Interviewer: The site is a stretch of strand and loop where greasy side chains and exposed backbone lie between charged residues. How does a binder cover the greasy part while satisfying the polar groups around it?

Designer: That is the problem posed by this target, a Por secretion system C-terminal sorting domain-containing protein from Epilithonimonas, possibly just one domain of it. All structures and binding changes here are computed, reflecting how a model judges each variant's interface, and none is measured.

Interviewer: The target sequence is: MVTLAADNSGKNGILIYKDNENFIVKSENNLDEVSVYDTVGRLIYISKNAKKEVLINKNNLPEGMYIIKAISRNTTITKKVLK

The starting binder, a nanobody, is: QVQLVESGGGLVQAGGSLRLSCAASGSTSGIILMGWYRQAPGKQRELVAAINPQGDTKYADSVKGRFTLSRDNAKNTVYLQMNSLKPEDTAVYYCNVFTRDEYWGQGTQVTVSS

Where do they meet?

Designer: Numbering runs sequentially along each chain, with no antibody scheme. The nanobody's three CDR loops all reach the site, which centres on target residues R42 to K48. In its framework, L47 rests on target L43, and Y37 hydrogen bonds to that residue's backbone. Every change is to the binder, and the starting design is the current lead.

Interviewer: Take A50->W/N52->I/T57->E, all in CDR2. A50 grazes target L43, N52 lies against target I46 and hydrogen bonds to its backbone, and T57's backbone bonds to target K48.

Designer: This is predicted to weaken binding greatly, and no reliable pose emerges. Isoleucine cannot make asparagine's side-chain hydrogen bond, and tryptophan may be too large for the space beside target L43.

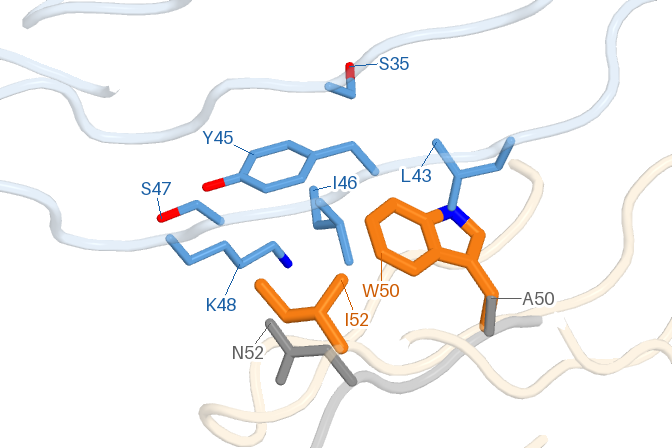
N52->I and A50->W overlaid on the lead's pose near target L43 and I46, with old side chains gray, new ones orange and target residues blue. In every panel, a dashed line is a polar contact in that particular model; only those that persist from model to model count as bonds in the text.

Interviewer: What about M34->R/F98->R/D101->R/E102->D? In CDR3, F98 sits on target I44 and L61, and E102 forms a salt bridge with target R42. M34 and D101 have no lasting target contact.

Designer: The modelled interaction gets much weaker, with no dependable placement. Three new arginines may bring too much positive charge toward target R42, while aspartate shortens the acid that pairs with it. Their separate effects are unknown.

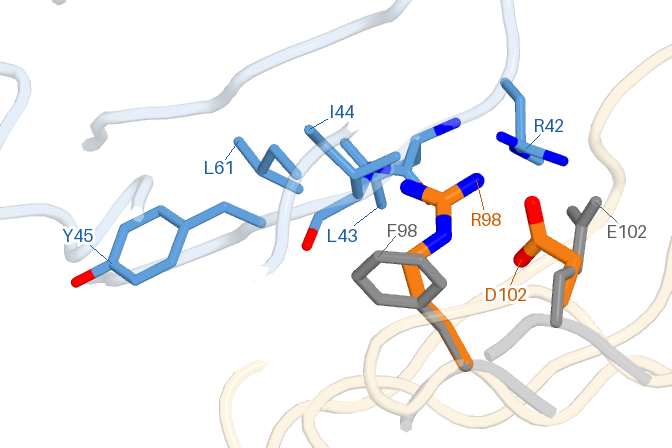
F98->R and E102->D overlaid on the lead's pose near target R42, I44 and L61.

Interviewer: And L33->V/N52->W/K58->F/E102->G? L33, in CDR1, covers target L43, I44 and Y45, and K58 pairs with target E33 while touching L43. N52 and E102 hold target I46 and R42.

Designer: Predicted binding falls sharply, and the model cannot settle on a complex. Both salt bridges and the asparagine's hydrogen bond lose their binder side chains, and added aromatic surface apparently does not compensate.

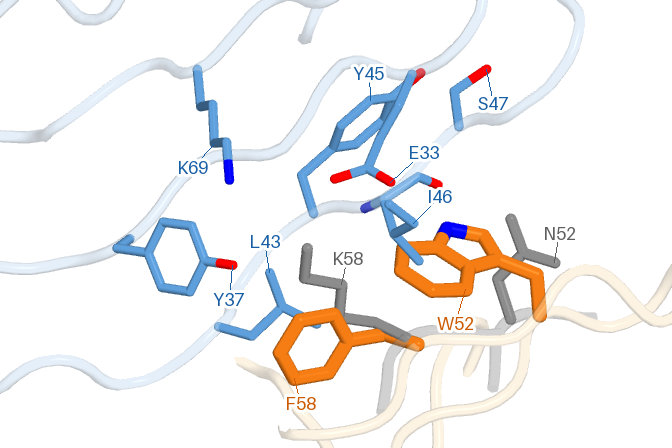
K58->F and N52->W overlaid on the lead's pose near target E33, L43 and I46.

Interviewer: Consider I32->L/L33->M/E102->K. I32 only brushes target I44, L33 covers the hydrophobic patch, and E102 pairs with target R42.

Designer: Binding is predicted to be far weaker, with the pose uncertain. The CDR1 changes look mild, but lysine puts a positive charge where an acid faced target R42, so repulsion is a plausible contributor.

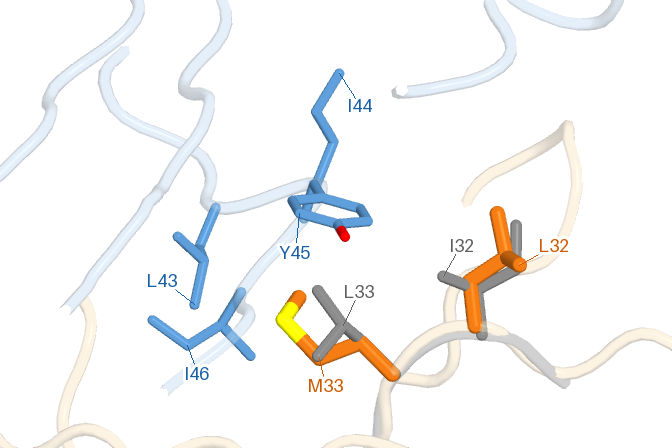
L33->M and I32->L overlaid on the lead's pose near target L43, I44 and Y45.

Interviewer: How about T57->Q/F98->L/R100->K? T57 bonds to target K48 through backbone, F98 touches target I44 and L61, and R100 leans on target N60.

Designer: The modelled interaction gets stronger, and this becomes the current lead. Q57 keeps the backbone bond, L98 retains only target I44, and K100 has no steady partner. Binder D56, already against target K48, now also touches I46. CDR2 may sit more snugly, but the contacts do not clearly explain the gain.

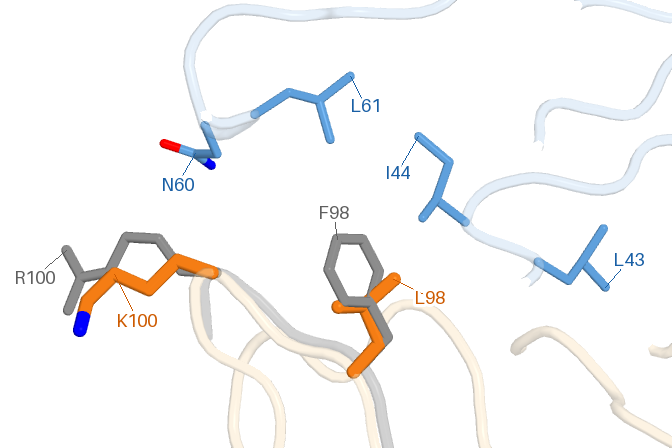
F98->L and R100->K near target I44, N60 and L61.

Interviewer: From that lead, take I32->V/A50->V/D56->Q/L98->I. I32 and A50 lightly touch target I44 and L43 respectively, D56 lies along target I46 to K48, and L98 rests on target I44.

Designer: These are predicted to weaken binding substantially, leaving no trustworthy pose. Glutamine removes a negative charge near target K48, and the branching of valine and isoleucine close to the backbone may fit poorly.

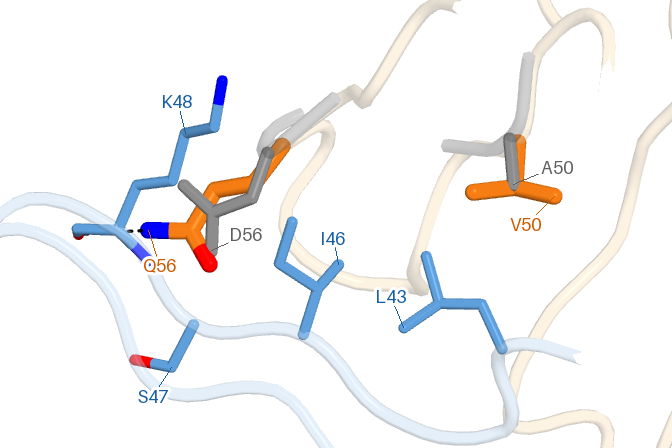
D56->Q and A50->V near target L43, I46 and K48.

Interviewer: What happens with I32->K/L33->T/L98->Q/K100->R? I32, L33 and L98 all touch target I44, L33 also meets L43, and K100 has no regular partner.

Designer: The modelled interaction becomes far weaker and the placement unreliable. Three greasy side chains around target I44 turn polar together, which probably leaves that patch poorly covered.

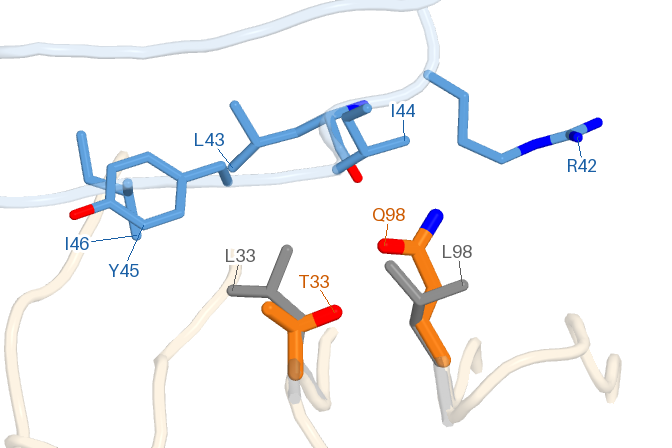
L33->T and L98->Q overlaid on the lead's pose near target L43 and I44.

Interviewer: And L33->M/L98->V/K100->R? The two leucines share target I44, with L33 also on L43, while K100 is free.

Designer: Expected binding drops steeply, without a convincing pose. Both leucine replacements remain hydrophobic, so shape may matter: methionine is more flexible, and valine has less reach.

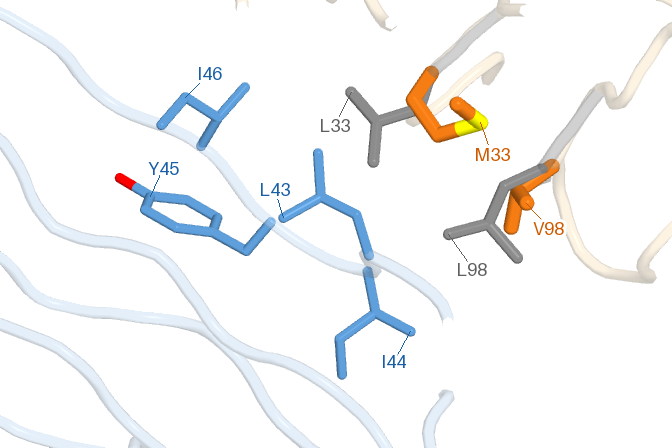
L33->M and L98->V overlaid on the lead's pose near target L43 and I44.

Interviewer: Take A50->R/D56->H/K58->V. A50 skims target L43, D56 follows target I46 to K48, and K58 contacts target E33, L43 and I46, close to the like charge of K69.

Designer: Predicted binding is much weaker, and the nanobody docks differently. R50 forms a salt bridge with target E53 and bonds to the backbone of target S27 and K52. H56 hydrogen bonds to target E28, and V58 touches target E28 and K52. The altered CDR2 probably no longer suits the original strand, and its new contacts do not make up for that.

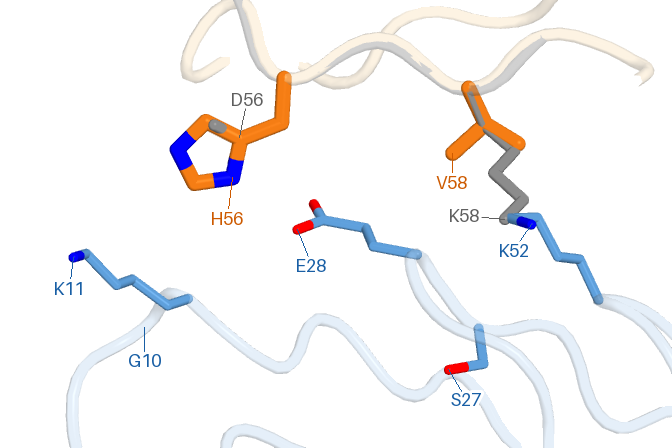
K58->V and D56->H near target E28 and K52, with the old binder laid onto the variant's pose.

Interviewer: What of L33->F/A50->V/K58->G? All three old residues meet target L43, A50 only faintly, and K58 also pairs with target E33.

Designer: The model predicts a large loss of binding and finds no secure pose. Glycine removes both the charge and the packing at binder position 58, while the larger residues may crowd target L43.

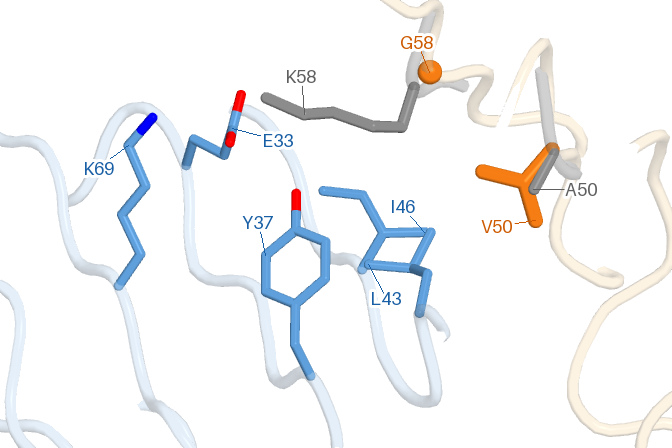
K58->G and A50->V overlaid on the lead's pose near target E33, L43 and I46.

Interviewer: Consider N52->W/K58->Y/K100->L/E102->D. N52 bonds to target I46's backbone, K58 and E102 pair with target E33 and R42, and K100 has no fixed contact.

Designer: The modelled interaction weakens greatly, and its geometry is unresolved. As before, aromatics at binder positions 52 and 58 may be too bulky for places where slimmer polar side chains fit.

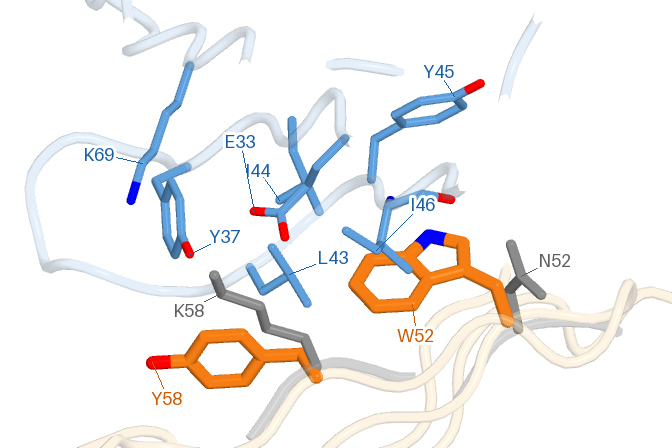
K58->Y and N52->W overlaid on the lead's pose near target E33, Y37 and I46.

Interviewer: How does Q57->T/K58->Q/L98->R/K100->R fare? Q57 bonds to target K48 through backbone, K58 sits by target E33, L43, I46 and K69, L98 touches target I44, and K100 is unengaged.

Designer: It is predicted to strengthen binding greatly, and becomes the current lead. Q58 hydrogen bonds to target E33 and Y37 while still resting on L43 and I46. R98 lies against target I44 and bonds to the backbone of L43. The restored T57 keeps the backbone bond, and R100 regains target N60. Some packing goes: binder L47 on target L43, D56 on target I46, and E102 on target R42, though that salt bridge remains.

Glutamine probably offers hydrogen bonds without repelling target K69, while arginine combines a greasy stem with a polar tip. Neither change is isolated, and R98 also appeared in a much weaker variant, so its surroundings seem to matter.

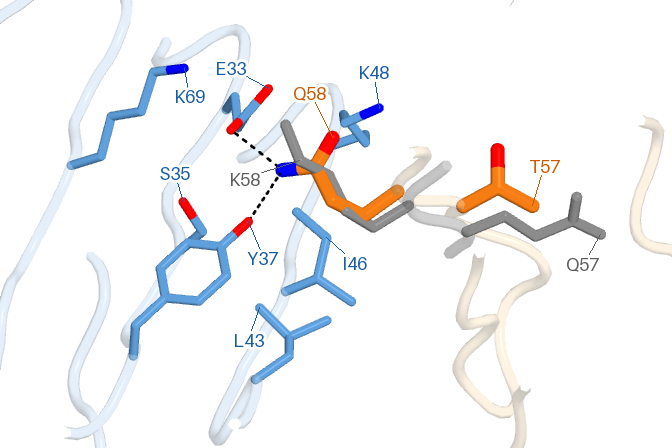
K58->Q and Q57->T near target E33, Y37, K48 and K69.

Interviewer: On that lead, take L33->W/A50->S/D56->Q/R100->K. L33 and, faintly, A50 meet target L43. D56 now bonds to target K48's backbone, and R100 touches target N60.

Designer: Predicted binding weakens sharply, with no credible pose. Tryptophan may overfill the leucine's place, and glutamine may be too long to keep the aspartate's bond. K100 was tolerated earlier, making it a less likely cause.

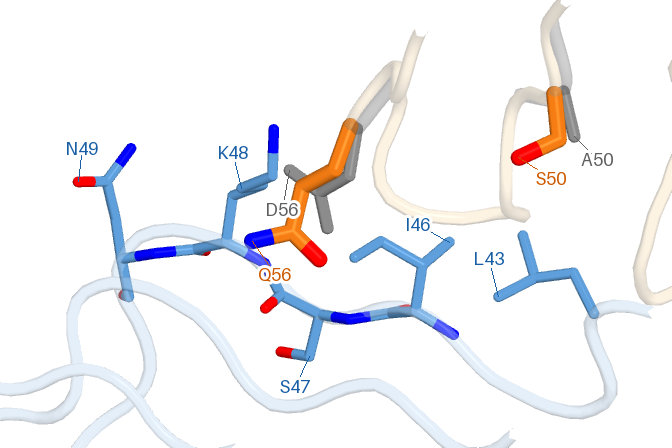
D56->Q and A50->S overlaid on the lead's pose near target L43, S47 and K48.

Interviewer: And L33->R/N52->L/D56->N? L33 covers target L43 and I44, while N52 and D56 bond to the backbone of target I46 and K48.

Designer: The modelled interaction is much weaker, and no clear arrangement forms. Arginine brings charge onto the greasy patch, and leucine, though close to asparagine in size, cannot replace its hydrogen bond. Both could contribute.

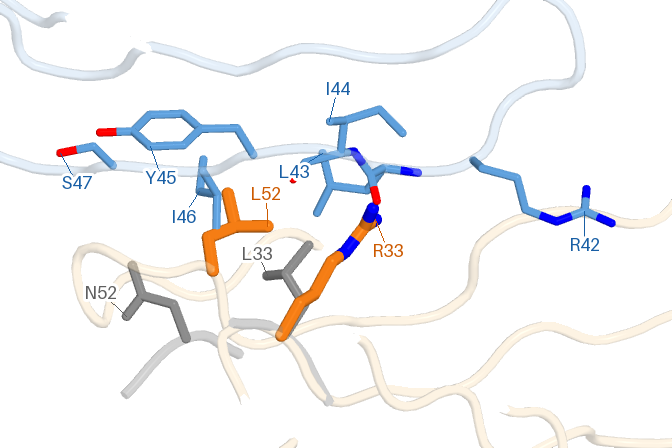
L33->R and N52->L overlaid on the lead's pose near target L43, I44 and I46.

Interviewer: What about N52->L/Q58->K/R98->M/R100->T? N52 bonds to target I46, Q58 to target E33 and Y37, and R98 to target L43, while R100 touches target N60.

Designer: The prediction is far weaker binding, with the pose in doubt. Lysine at 58 and a hydrophobic residue at 98 both featured in earlier leads, which casts suspicion on N52->L, though losing several hydrogen bonds together may also explain it.

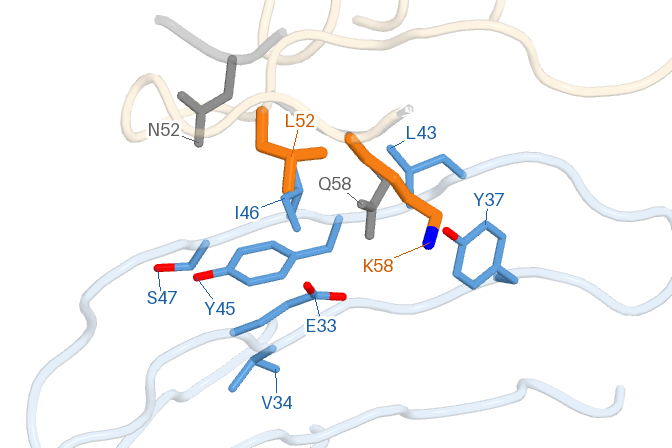
Q58->K and N52->L overlaid on the lead's pose near target E33, Y37 and I46.

Interviewer: Take L33->Y/Q58->E/E102->P. L33 rests on target L43 and I44, Q58 bonds to target E33 and Y37, and E102 pairs with target R42.

Designer: This is predicted to weaken binding severely, and the binder has no reliable placement. Glutamate at 58 would face the like charge of target E33, proline gives up the salt bridge, and tyrosine may crowd the patch.

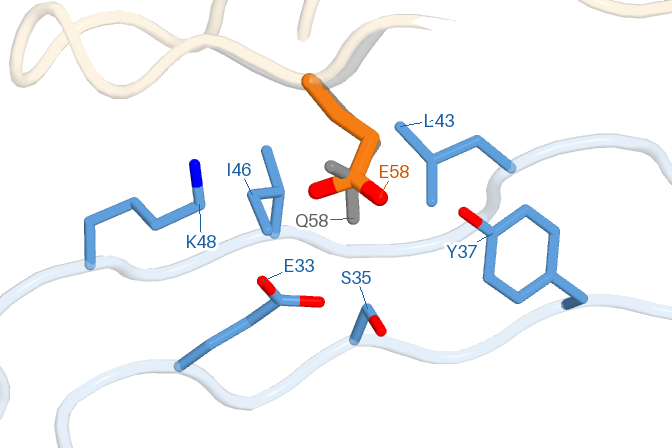
Q58->E overlaid on the lead's pose near target E33 and Y37.

Interviewer: Which design comes out best overall?

Designer: The current lead, which differs from the start only by K58->Q/F98->R. Its modelled interaction is much stronger than the start's, and its interface is confidently predicted.

Its sequence is: QVQLVESGGGLVQAGGSLRLSCAASGSTSGIILMGWYRQAPGKQRELVAAINPQGDTQYADSVKGRFTLSRDNAKNTVYLQMNSLKPEDTAVYYCNVRTRDEYWGQGTQVTVSS

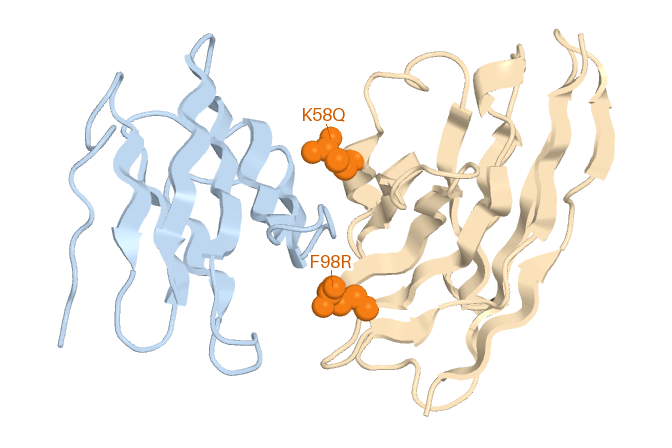
The whole final complex, with the target pale blue, the binder pale orange and the side chains changed by K58->Q/F98->R as orange spheres.

Interviewer: So what does this target want from a binder?

Designer: The predictions favor compact hydrophobic cover surrounded by hydrogen bonds to the target's exposed backbone. Binder L33 covers target L43 and I44. Binder Y37 and R98 bond to target L43's backbone, N52 to that of I46, and D56 and T57 to that of K48. At binder position 58, a neutral amide suits target E33 and Y37, and at 98, a long side chain with a donor tip can also cover target I44. At the rim, binder E102 and W104 meet target R42, and R100 meets target N60.

The predictions disfavor replacing L33, enlarging A50, making position 52 hydrophobic, putting aromatics or an acid at 58, and removing or shortening the acids at 56 and 102. Every variant combines several changes, so these preferences are inferences from combinations, and whether any design really binds remains unknown.